Substitutions in a minibinder against thioredoxin

The target was thioredoxin from Bacteroidota.

Target sequence: MKEIITKSLENTYTYLEYKNLVKHLLAEGKSTGPNQSEALTNYSLLNDKRMKRLDKTIKLTENTQLEIAKVTAPQTWLVITEGWCGDAAQNLPVIAKMASLNSNIELKLVLRDENLELMDLFLTNGGRSIPKLIILDNDLNVLNTWGPRPSIATKMVADYKAEHGALDANFKQDLQVWYNKDKGQSTQNDFVEMIQKLFVKEA

Starting binder sequence: QRFNIDGLTPDELEYDVEQLIMQELKPRSDEENVRRLAEKLQEQFGMSPARAEAMARYMFNGEESEEAFR

A model of the two together, with the target as the first chain:
Amino acid sequence: MKEIITKSLENTYTYLEYKNLVKHLLAEGKSTGPNQSEALTNYSLLNDKRMKRLDKTIKLTENTQLEIAKVTAPQTWLVITEGWCGDAAQNLPVIAKMASLNSNIELKLVLRDENLELMDLFLTNGGRSIPKLIILDNDLNVLNTWGPRPSIATKMVADYKAEHGALDANFKQDLQVWYNKDKGQSTQNDFVEMIQKLFVKEA
Amino acid sequence: QRFNIDGLTPDELEYDVEQLIMQELKPRSDEENVRRLAEKLQEQFGMSPARAEAMARYMFNGEESEEAFR
């Protein structure tokens, strides 16, 4: 586990570098990852604009700010992502804004399809689902994981699959409308809960 | 030709504008994309010029506006 994590940490992006990579590839008519198609490029283009918009419009609550400030030990927030992923575009601006509040937290991004050994250590229900966040201490122990979606959206997916058997275009629309309404609040609440659990253990 | 946007919540409207962006947008400057989206919002969504520009600036620059969502 730590050997694979160490290998992936050798080549990471900051959030700014990741956004610049996405923009650079779009200027060449490409998306991230080894598979190129018009569909993936179109999603990546929408996601680039979505991230720019959310970087400006996401508001962190006072409670989120207070709880993030409580992290006193160094942590790495390692996120597995791809430019074409809608859930990544919706959540990365929130995660980046939270990480930026505290110098003890370093946000690092890697591309899923360049880091499959890492991805396979952190599957979601057996799938290579992204975004996937791994919280590491200074010794590269895994303190927690999060993703691909905030807990409320995870329940929406599960309920829809139970009722309809699979995800479809109607659900994909409903999920994006939900993100637009939620405005990053559910993701913040999940992160506050993870931090609170760490301090309960240490008390 | 024209989409009916009456009765949409702000969150549903934002989704529909995103679908239009994905269909019409090419890698261009943000200012050019604002102009093109504003034209399409007037043509396809029936927005006034002022609302269309406010929506396009929100979508590409994150400039929040009550006019965009009425």

All structures and changes in binding described here were predicted by computer, and none was measured experimentally.

The first design made Glu12Asp in helix 1 of the binder, where the glutamate rested against target Val177. Predicted affinity fell sharply. The binder could no longer be placed reliably, so there were no new contacts to inspect. Aspartate keeps the charge but is one methylene shorter, which suggested that reach mattered here.

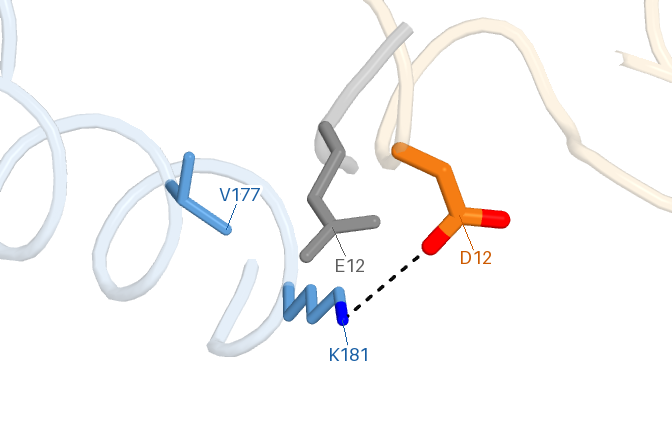
Glu12Asp, with the old side chain in gray, the new one in orange, and target Val177 and Lys181 in blue. These views use one predicted model apiece and draw its polar contacts as dashes; the text counts only contacts that most of the models share.

Tyr15Pro, also made in the starting binder, replaced a helix 1 ring that lay against target Gln173, Gln176 and Val177. The modelled interaction got much weaker, and no dependable binding arrangement emerged. Proline both removes the aromatic surface and disrupts helical hydrogen bonding, and either could have been responsible.

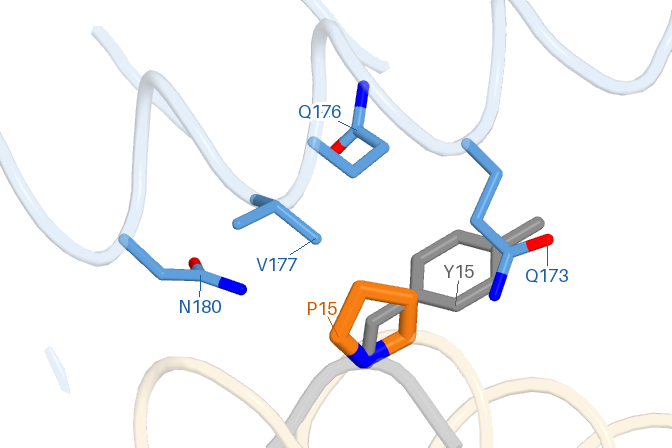
Tyr15Pro, shown with target Gln173, Gln176, Val177 and Asn180.

Asp11Tyr + Asn61Leu changed two helices at once. Binder Asp11, in helix 1, touched target Asn180 and Lys181 and had a backbone hydrogen bond with Asn180, while binder Asn61, in helix 3, had one with target Lys56. Predicted affinity rose, and this became the working design. Both new residues kept the same contacts. A broader surface against target Lys181 or a better helix former at position 61 may have helped, but neither substitution was tested alone.

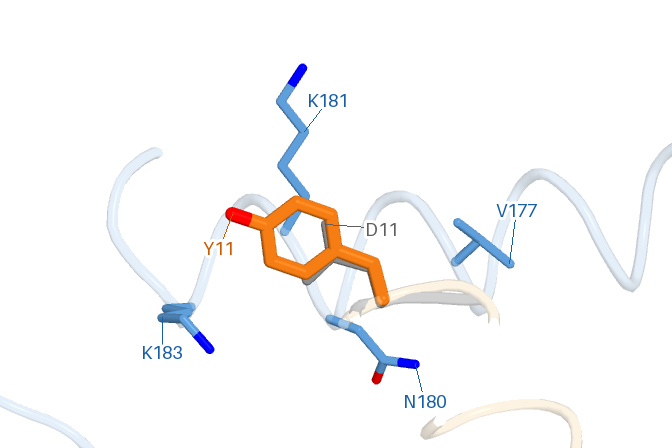
Asp11Tyr beside target Val177, Asn180, Lys181 and Lys183.

Next came Tyr15Leu + Glu64Asn. The tyrosine contacted target Gln173, Gln176 and Val177, and the glutamate, in the loop after helix 3, touched target Thr57. The pair brought a large fall in predicted affinity and was dropped. The binder's placement was uncertain. Since leucine suits a helix, the result hinted that position 15 needed the ring itself, although the loop substitution could also have contributed.

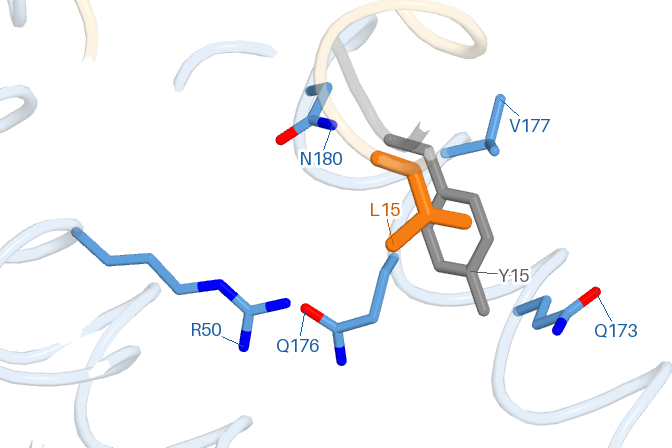
Tyr15Leu among target Arg50, Gln173, Gln176, Val177 and Asn180.

Glu64Asp changed only the loop residue that leaned on target Thr57. The modelled interaction was weaker than in the working design. Asp64 had no consistent contact with the target, probably because the shorter side chain could not span the gap.

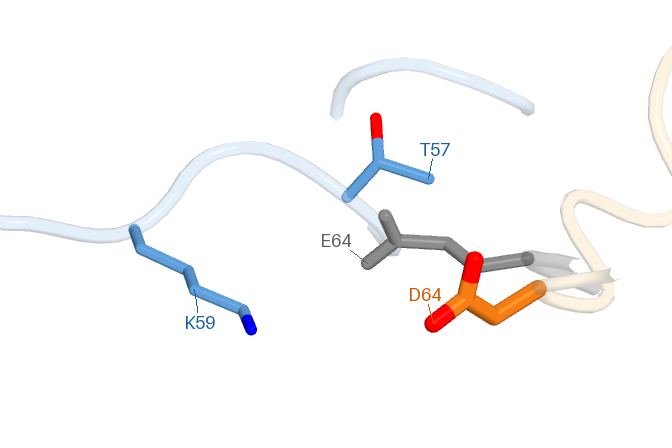
Glu64Asp with target Thr57 and Lys59.

Met22Phe replaced a helix 1 methionine that sat against target Asn42, Tyr43 and Leu46. The modelled interaction got stronger, and the substitution joined the working design. Phe22 met the same residues. A flat, rigid ring may have fitted this partly aromatic, partly aliphatic patch better than a flexible chain did.

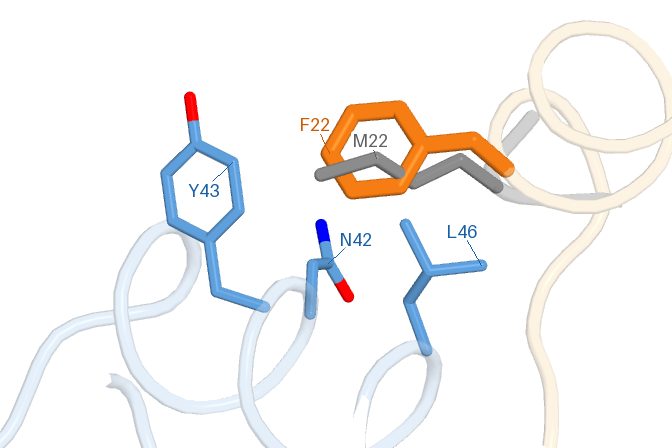
Met22Phe next to target Asn42, Tyr43 and Leu46.

In the loop after helix 1, Leu25Phe altered a residue in contact with target Asn42 and Leu45. Predicted affinity rose substantially, and Phe25 was carried forward. The new ring only grazed those same residues, so its direct contacts did not explain the gain. An effect on the shape of the loop was one possibility.

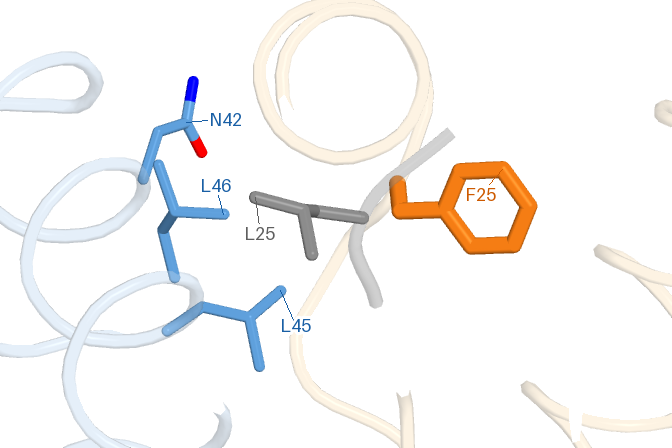
Leu25Phe with target Asn42, Leu45 and Leu46.

Tyr58Phe removed the hydroxyl from a helix 3 ring lying against target Arg53. Relative to the working design, predicted affinity fell steeply. Phe58 still touched Arg53, but contacts shifted elsewhere. Binder Tyr11 lost its backbone hydrogen bond with target Asn180 and traded target Lys181 for Lys183, and binder Glu12 left target Val177. Binder Glu14 gained a packing contact with Arg53, and binder Glu64 a salt bridge with target Lys59. The hydroxyl may have helped set the binder's overall orientation.

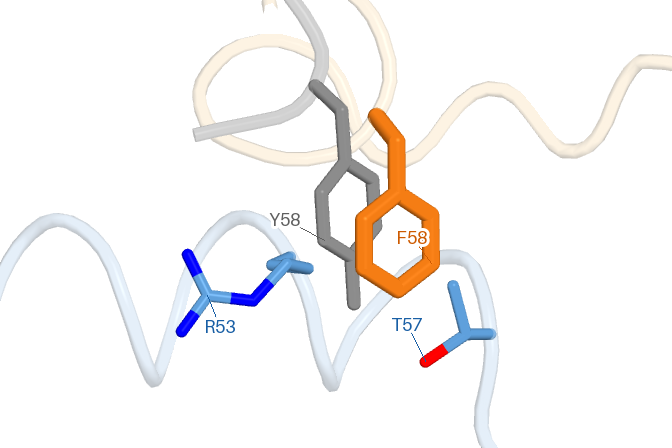
Tyr58Phe alongside target Arg53 and Thr57.

Phe25Tyr added a hydroxyl to the loop ring that brushed target Asn42 and Leu45. This made the modelled interaction far weaker, and the working design kept phenylalanine. Tyr25 settled against Leu45, while binder Pro27 lost contact with target Leu26. Accommodating the polar group may have displaced the neighbouring part of the loop.

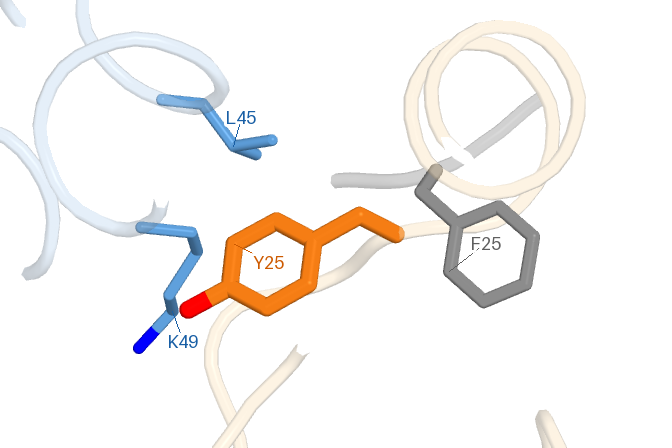
Phe25Tyr, shown with target Leu45 and Lys49.

Met59Tyr was made in helix 3, where the methionine touched target Arg53 and shared a backbone hydrogen bond with it. A large fall in predicted affinity followed, and the methionine stayed. Without a trustworthy model of the complex the cause was unclear, though a bulky ring may not have fitted a space suited to a slender side chain.

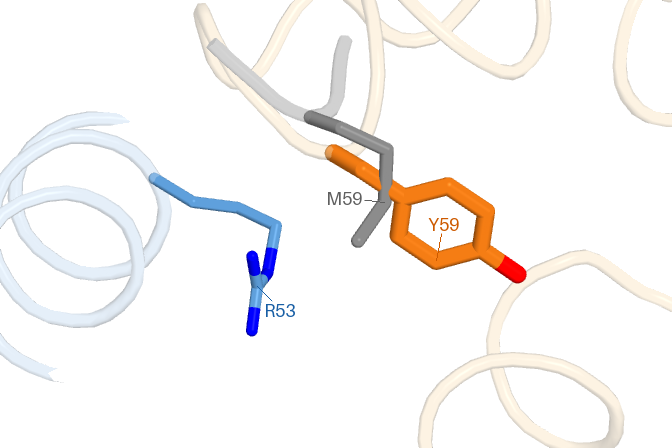
Met59Tyr beside target Arg53.

Glu12Asp + Phe22Pro combined two helix 1 substitutions. In the working design, Glu12 touched target Val177, and Phe22 now touched target Asn42 and Tyr43. The modelled interaction weakened greatly, and neither was kept. Asp12 formed a salt bridge with target Lys181, and Pro22 only skimmed target Leu45. Binder Tyr11 gave up target Asn180 and Lys181 for Lys183, binder Glu14 gained packing against target Arg53, and binder Gln23 hydrogen-bonded to target Asn42. Helix 1 appeared to have shifted, which either the proline or the shorter acid could have caused.

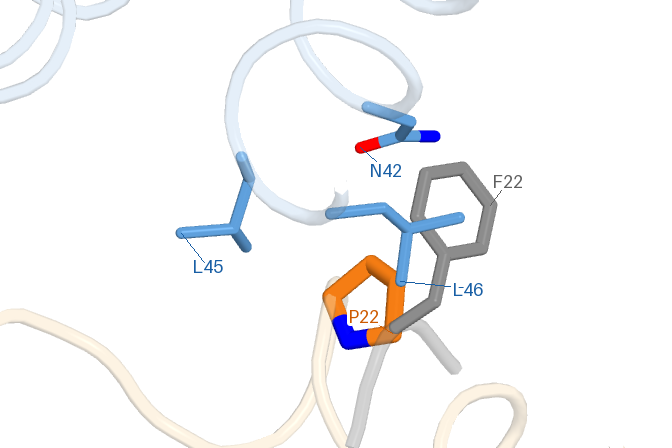
Phe22Pro with target Asn42, Leu45 and Leu46, the earlier binder superimposed on the new pose.

Phe22Ile exchanged the ring against target Asn42 and Tyr43 for a branched aliphatic side chain. Predicted affinity fell, so Phe22 remained. Ile22 made a backbone hydrogen bond with Asn42 and touched target Tyr43 and Leu46. It still reached the patch, which suggested that the ring's shape offered something beyond hydrophobicity.

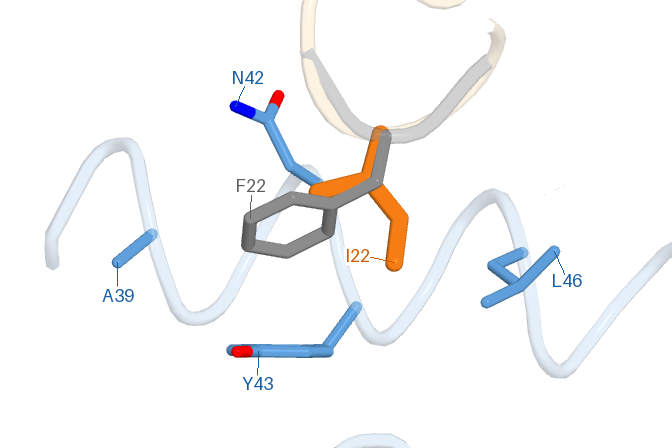
Phe22Ile among target Ala39, Asn42, Tyr43 and Leu46.

Phe60Tyr put a hydroxyl on the helix 3 ring that rested against target Lys49. The modelled interaction came out much weaker than in the working design. Tyr60 kept that contact, but binder Phe25 pressed more closely on target Leu45 and binder Pro27 came away from target Leu26. The pattern resembled that of Phe25Tyr, so an added hydroxyl may again have disturbed the seating of the loop.

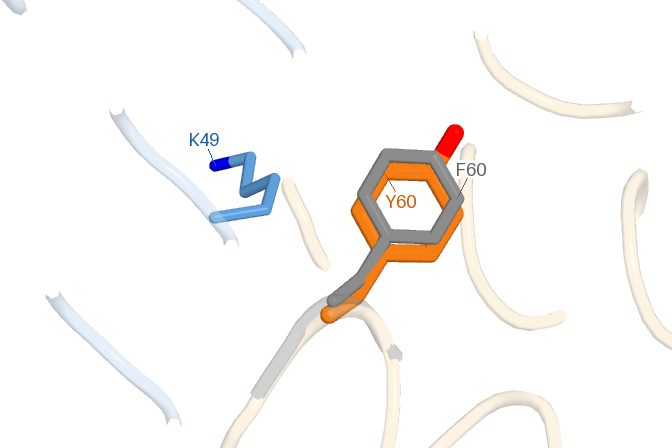
Phe60Tyr next to target Lys49.

Tyr11Glu + Phe22Pro changed both ends of helix 1. Tyr11 lay against target Asn180 and Lys181, with a backbone hydrogen bond to the former, and Phe22 against target Asn42 and Tyr43. Predicted affinity fell far below that of the working design. Glu11 preserved the tyrosine's contacts, whereas Pro22 touched target Asn42 and Leu46 but not Tyr43. Losing the ring and straining the helix at position 22 was a plausible cause, but this proline was never tested alone.

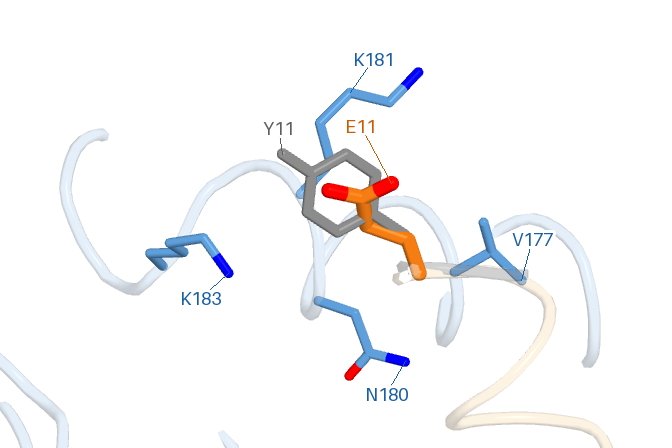
Tyr11Glu with target Val177, Asn180, Lys181 and Lys183.

Tyr58Gly removed the helix 3 side chain that lay against target Arg53. The modelled interaction got far weaker, and the binder had no well-defined position on the target. Glycine offers the arginine almost no surface and tends to loosen helices, so both the contact and the fold may have suffered.

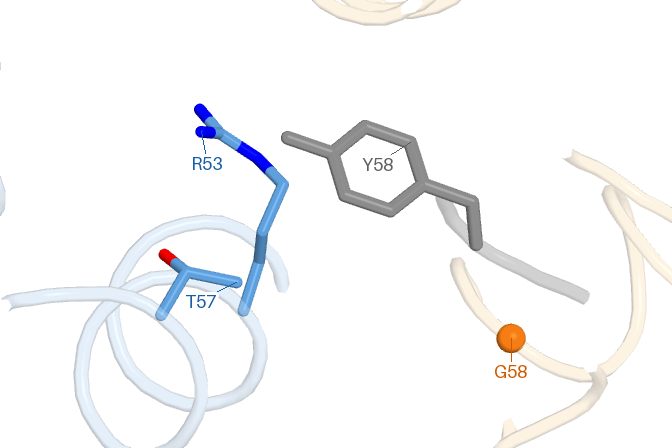
Tyr58Gly, shown with target Arg53 and Thr57.

The best design of the series carried Asp11Tyr + Met22Phe + Leu25Phe + Asn61Leu. Its predicted affinity was far above that of the starting binder, and its interface was modelled with confidence.

Final binder sequence: QRFNIDGLTPYELEYDVEQLIFQEFKPRSDEENVRRLAEKLQEQFGMSPARAEAMARYMFLGEESEEAFR

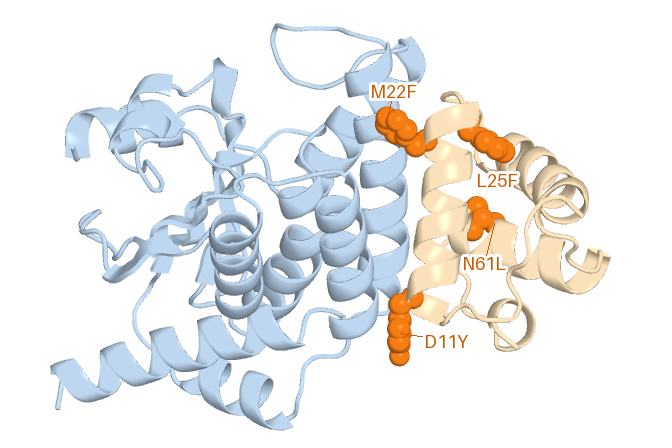
The whole final complex, with the target in pale blue, the binder in pale orange, and side chains that differ from the start as orange spheres.

Against this target, the predictions favored aromatic side chains along binder helix 1: Tyr15 against target Gln173, Gln176 and Val177, and Phe22 against target Asn42 and Tyr43. In the following loop they preferred phenylalanine at position 25 to leucine or tyrosine. In helix 3 they favored keeping Tyr58 and Met59 against target Arg53, and Phe60 against target Lys49. Binder Tyr11 and Leu61 were supported as a pair.

Acidic binder residues matched the target's basic surface. Glu14 formed a salt bridge with target Arg53, Glu18 with target Arg50 and Arg53, and Asp30 with target Lys49 and Lys52, while binder Lys26 paired with target Glu38. These positions were never varied, so their importance was inferred from the model alone. At binder positions 12 and 64, the predictions favored the length of glutamate over aspartate. They argued against proline in helix 1, against trimming Tyr58 or putting tyrosine at position 59, and against adding a hydroxyl to Phe25 or Phe60.